Our target is a (p)ppGpp synthase/HD superfamily hydrolase from Hyphomicrobiales.

Target sequence: MTMLRDAITMAALAHDGQTDKIGAPYIFHPLRVASTFSDEMLQVIAVLHDVVEDTDTALSDIDARFPQAVVNAVEALTRRSEESYKKFIDRVALNPNARLVKIADIRDNLRPGRTPSSAV

Starting minibinder sequence: SPEMMLILLARLFEAAQKMKLTVPQLRAAIEEVREYAESVRQAIESSEELSEEEKEELLRELDELAERFLAFLERRKREKEEEDAAQ

Every structure and every effect on binding here is a computer prediction, not a measurement.

## Mutant 1

Changing the binder's Met19 to Tyr and Glu32 to Ile leaves it a far weaker predicted binder. Originally, loop residue Met19 touches target Asp16, while Glu32, on helix 2, rests against target Ala24 and Phe28 and forms a salt bridge with target Arg32. The mutant cannot be placed reliably, so blaming that charge pair is only a guess.

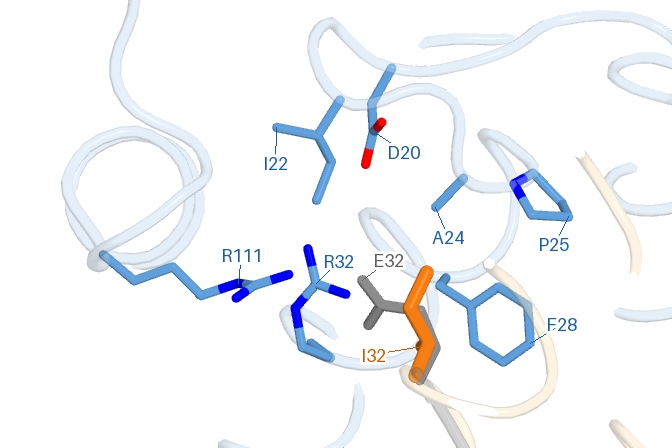
Glu32 to Ile, overlaid on the earlier pose near target Phe28 and Arg32, with the old side chain gray, the new orange and target residues blue. These views use one predicted model apiece and draw its polar contacts as dashes; some don't hold up in repeat predictions, and the text doesn't count them.

## Mutant 2

Predicted binding with Lys18 to Met and Tyr36 to Met worsens. Position 18, on helix 1, still touches target Leu13. On helix 2, however, position 36 trades target Leu31 and Ser35 for Phe28, and binder Leu8 also loses Leu31. Perhaps a ring supports this patch better than a flexible chain.

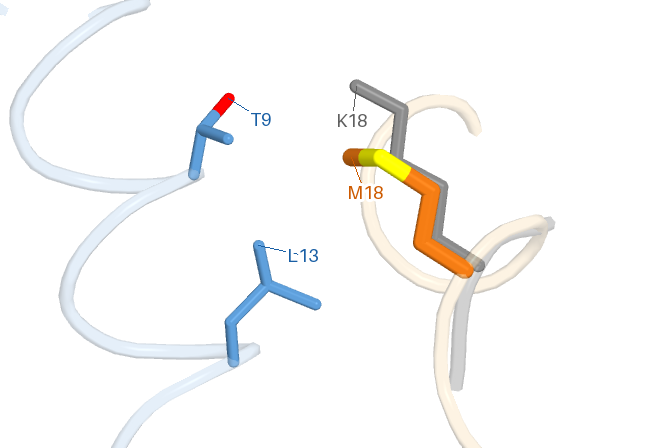
Lys18 to Met, beside target Thr9 and Leu13.

## Mutant 3

With Lys18 to Ile and Lys20 to Arg, the binder is predicted to rank far below the starting design. Ile18 still meets target Leu13, and the loop backbone at position 20 still hydrogen-bonds to target Asp16. The contacts do not explain this one.

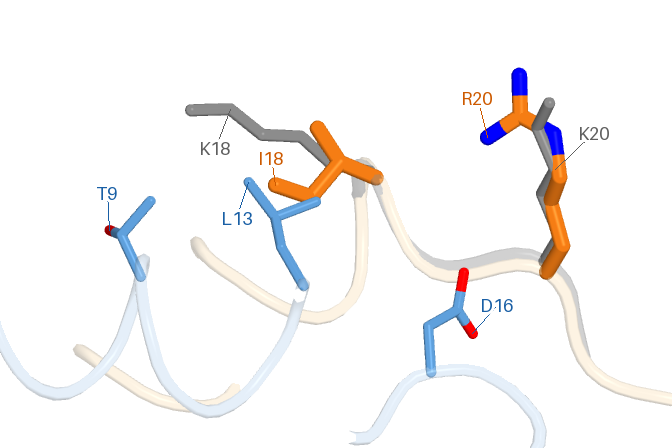
Lys18 to Ile and Lys20 to Arg, near target Leu13 and Asp16.

## Mutant 4

Introducing Ile7 to Pro and Arg11 to Gln into helix 1 raises predicted affinity. Position 7 has no lasting target contact either way. Gln11 keeps arginine's contacts with target Arg5 and Ile8 without putting a positive charge beside Arg5, and binder Ser1 gains a hydrogen bond to target Ser38. Relief of repulsion is plausible, though we cannot separate the changes. We carry both forward.

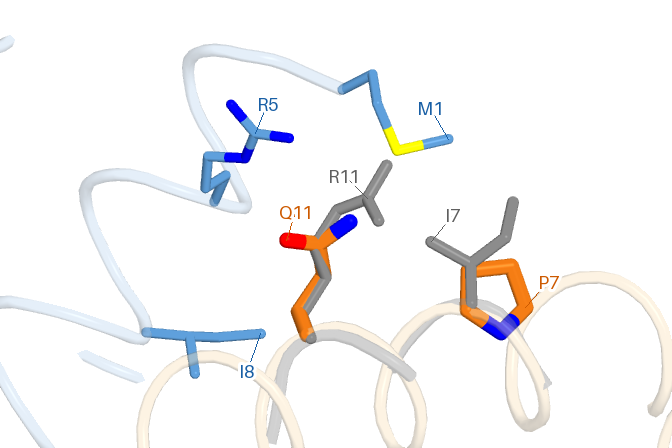
Arg11 to Gln and Ile7 to Pro, with target Met1, Arg5 and Ile8.

## Mutant 5

Gln11 to Leu and Met19 to Gln leave us a much weaker predicted binder. Leu11 adds target Leu4, and Gln19 adds a hydrogen bond to the backbone of target Ala12. But the Ser1 bond disappears and binder Ala29 loses target Phe28, so local gains may cost the fit elsewhere.

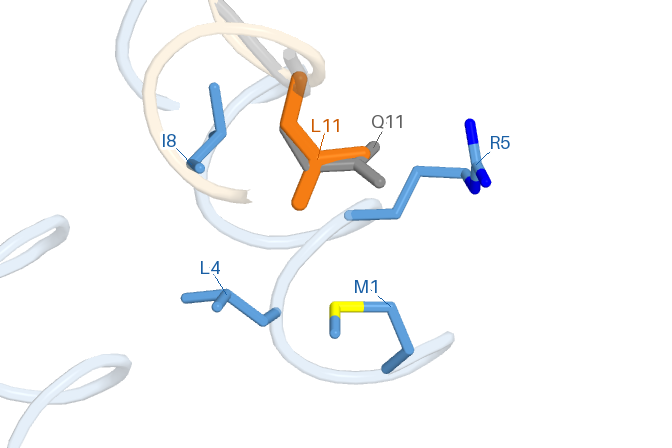
Gln11 to Leu, among target Leu4, Arg5 and Ile8.

## Mutant 6

Modelled binding with Leu8 to Val and Met19 to Leu worsens sharply. Leu8, on helix 1, nestles among target Leu4, Leu31, Ala34 and Ser35, whereas valine reaches only Leu31. Although Leu19 adds target Ala12 and Leu13, the shorter valine probably leaves a hydrophobic patch underfilled.

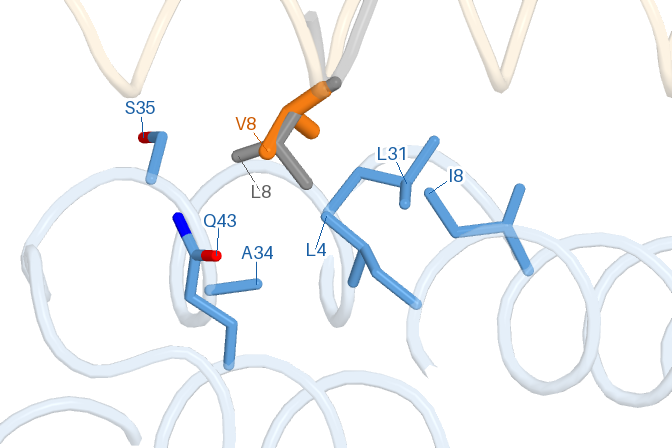
Leu8 to Val, facing target Leu4, Leu31, Ala34 and Ser35.

## Mutant 7

With Glu32 to Tyr and Tyr36 to Val, the binder is expected to rank far below the best design so far. Tyr32 touches target Phe28 and Arg32 but cannot form the salt bridge, and Val36 lets go of target Leu31 and Ser35. Either loss could matter.

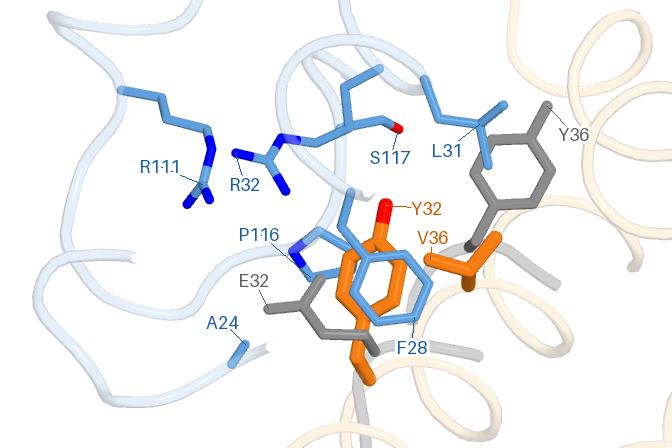
Glu32 to Tyr and Tyr36 to Val, near target Phe28, Leu31 and Arg32.

## Mutant 8

Introducing Met4 to Thr and Gln25 to Ser lowers computed affinity. Position 4, on helix 1, still touches target Ser38, but binder Ser1 loses its bond there. On helix 2, Gln25 rests against target Thr19, which serine only grazes. The shorter side chains may lack reach.

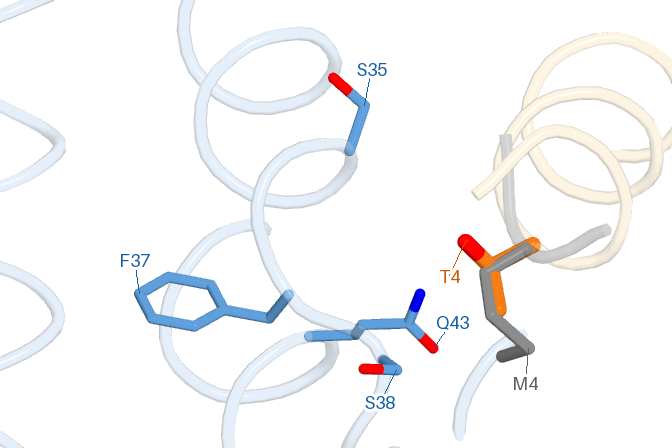
Met4 to Thr, beside target Ser38 and Gln43.

## Mutant 9

Leu12 to Ile and Gln25 to Met make for a far weaker predicted binder. On helix 1, position 12 keeps target Ile27 and Leu31 but loses Phe28. Met25 adds target Gly17 and Pro25, while binder Ser1 and Lys18 lose their partners. Branching nearer the backbone may suit position 12 poorly.

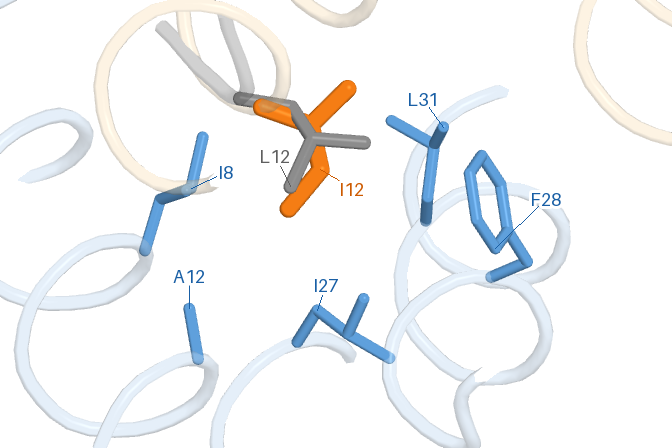
Leu12 to Ile, with target Ile27, Phe28 and Leu31.

## Mutant 10

Predicted binding with Met19 to Val and Gln25 to Leu falls steeply. Both keep their old neighbours, adding target Ala12 and Gly17 respectively. Yet binder Ser1, Lys18 and Ala29 all lose contacts, which suggests that the binder sits less well overall.

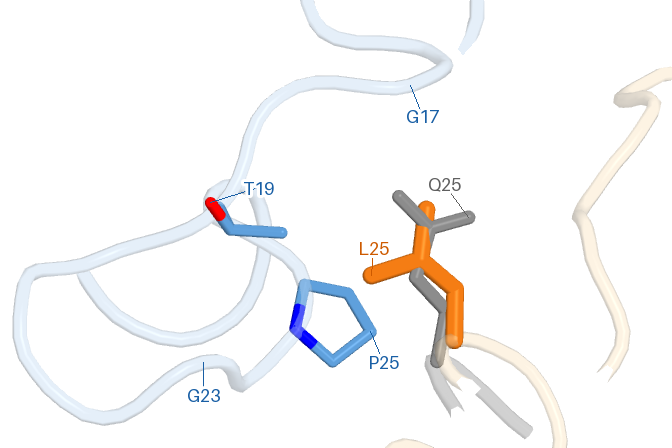
Gln25 to Leu, near target Gly17 and Thr19.

## Mutant 11

With Leu12 to Trp and Ala28 to Leu, the prediction puts the binder far below the best design so far. Beforehand, Leu12 fits against target Ile27, Phe28 and Leu31, and Ala28, on helix 2, against target Ala24. Larger side chains may crowd these sites, but we have no dependable pose to check.

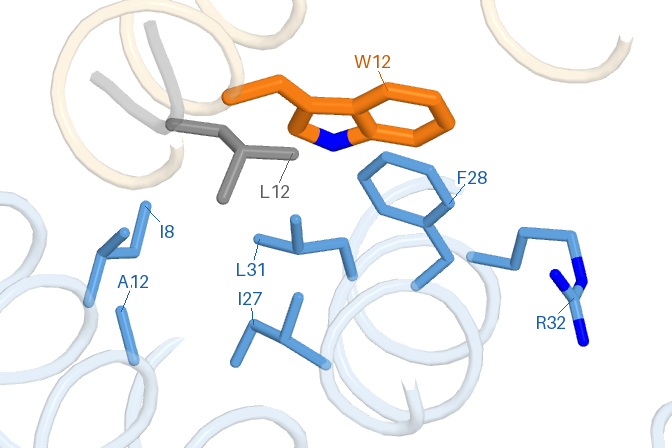
Leu12 to Trp, with target Ile27, Phe28 and Leu31.

## Mutant 12

Introducing Met19 to Ile and Glu32 to Val greatly lowers expected affinity. We replace the methionine beside target Asp16 and remove the charge paired with target Arg32. As in the first mutant, no trustworthy arrangement emerges, so the cause remains open.

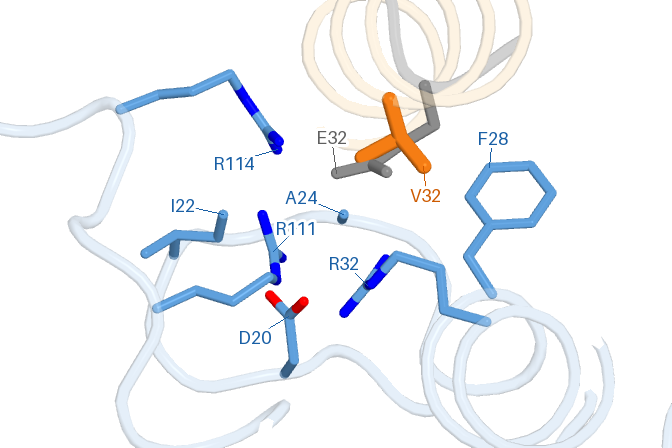
Glu32 to Val, near target Asp20, Phe28 and Arg32.

## Mutant 13

Ser1 to Phe and Ala15 to Ser leave a much weaker binder in the prediction. Ser1, at the chain's tip, has a hydroxyl to offer its hydrogen-bond partner, target Ser38; phenylalanine has none. Ala15, on helix 1, only brushes target Ile8, Thr9 and Ala12, where added polarity might be unwelcome. The mutant's placement is too uncertain to test either idea.

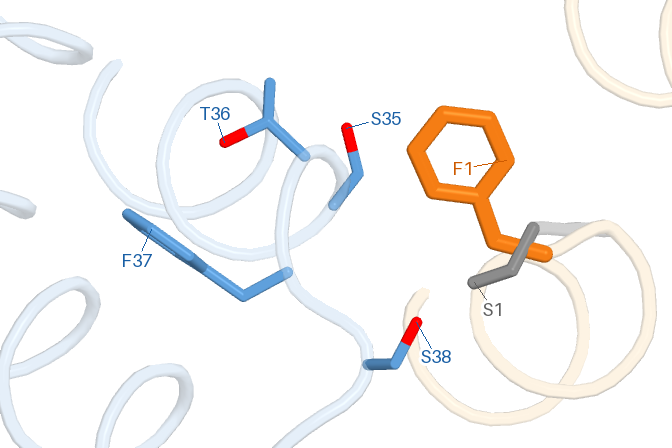
Ser1 to Phe, overlaid on the earlier pose near target Phe37 and Ser38.

## Mutant 14

Predicted binding with Gln11 to Tyr and Tyr36 to Phe improves greatly. Tyr11 keeps target Arg5 and Ile8 and extends to Met1 and Leu4. Phe36 holds target Leu31 and Ser35 without the hydroxyl. Elsewhere, the backbone of binder Met4 gains a hydrogen bond to target Gln43, and binder Glu14 settles against target Arg5.

A broad, uncharged ring may cover the patch around position 11 especially well, and phenylalanine may better suit greasy target Leu31. We cannot divide the credit, and both changes go forward.

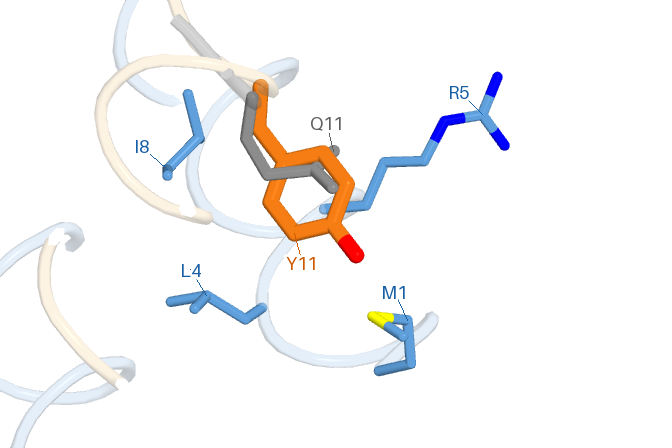
Gln11 to Tyr, among target Met1, Leu4, Arg5 and Ile8.

## Mutant 15

With Leu8 to Phe and Glu32 to Phe, the binder is predicted to rank far below the best design so far. Phe8 trades target Leu31 for Gln43 and may displace binder Met4, which loses target Ser38 and Gln43. Phe32 keeps target Phe28 but gives up the salt bridge.

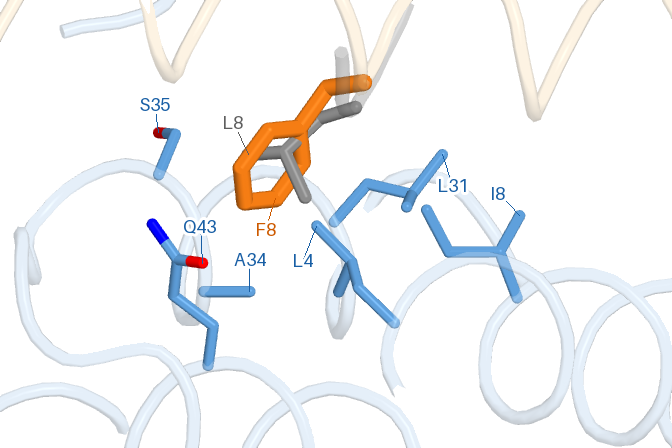
Leu8 to Phe, with target Leu4, Leu31 and Gln43.

## Mutant 16

Introducing Met19 to Lys and Gln25 to Thr sharply reduces modelled affinity. You might expect Lys19 to pair with target Asp16, but it shifts to target Leu13. Thr25 exchanges target Thr19 and Pro25 for a hydrogen bond to the Gly23 backbone. Binder Met4, Glu14 and Lys18 also lose packing, which may outweigh that bond.

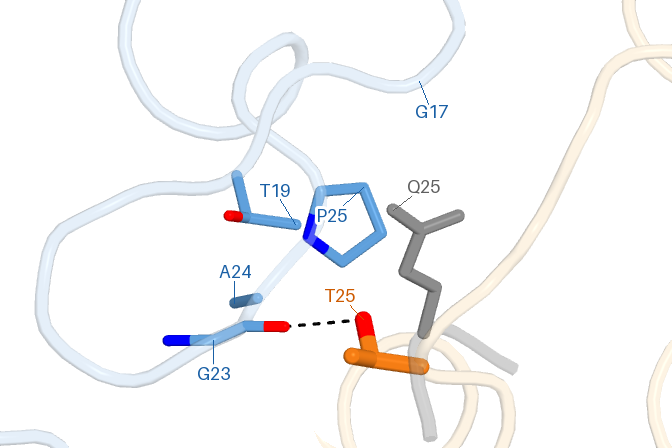
Gln25 to Thr, near target Thr19, Gly23 and Pro25.

## Mutant 17

Gln25 to Ile and Phe36 to Tyr leave a weaker predicted binder. Ile25 adds target Gly17, and Tyr36 keeps target Leu31 and Ser35. The cost may lie elsewhere: binder Met4 loses its backbone bond, and binder Leu21 and Ala29 lose target Pro25 and Phe28 respectively.

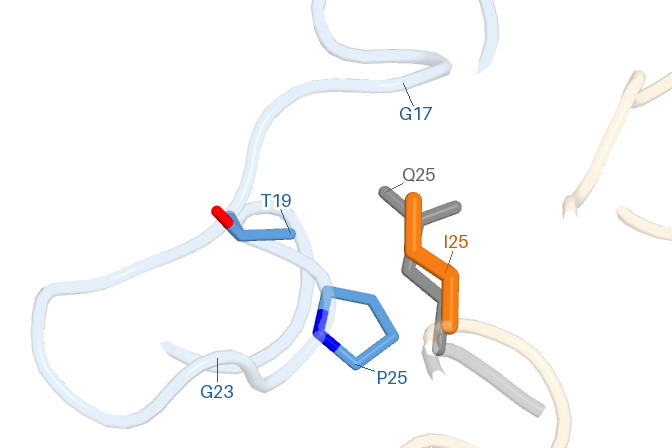
Gln25 to Ile, beside target Gly17, Thr19 and Pro25.

## Mutant 18

Computed binding with Leu21 to Asp and Phe36 to Tyr worsens. In the binder's loop, position 21 gives up target Pro25 and brings a negative charge near target Asp16, probably a repulsive pairing. Tyr36 keeps the same contacts, though its hydroxyl could also contribute.

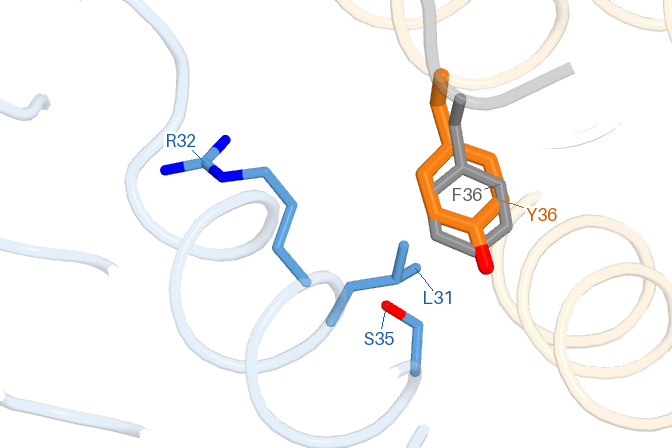
Phe36 to Tyr, with target Leu31, Arg32 and Ser35.

## What the target wants

The best design overall is mutant 14, predicted to bind far better than the start. It carries Ile7 to Pro, Arg11 to Tyr and Tyr36 to Phe.

Final sequence: SPEMMLPLLAYLFEAAQKMKLTVPQLRAAIEEVREFAESVRQAIESSEELSEEEKEELLRELDELAERFLAFLERRKREKEEEDAAQ

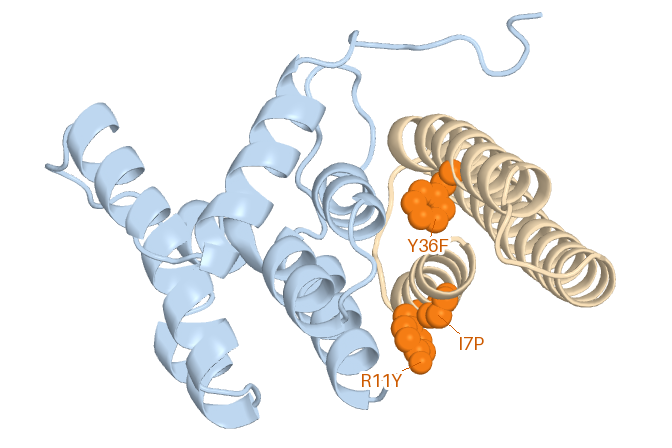
The final complex, with the target pale blue, the binder pale orange and side chains that differ from the start as orange spheres.

Because the changes come in pairs, our lessons about single positions are inferences. On binder helix 1, the predictions favor leucines at 8 and 12 against the hydrophobic surface around target Leu31, and Met4 beside target Ser38 and Gln43. They favor an uncharged tyrosine at 11 over target Met1, Leu4, Arg5 and Ile8, with binder Glu14 supplying the opposite charge for Arg5.

In the binder's loop, they favor keeping Met19 and the Lys20 backbone against target Asp16, and Leu21 on target Pro25. On helix 2, they favor the long, polar Gln25 by target Thr19, acidic Glu32 paired with target Arg32 despite nearby target Asp20, and a phenylalanine ring at 36 against target Leu31 and Ser35.

They disfavor like charges at binder positions 11 and 21, facing target Arg5 and Asp16, as well as reshaping the leucines at 8 and 12 or removing the charge at 32. And they give us reason to distrust extra local contacts that come at the expense of the rest of the interface.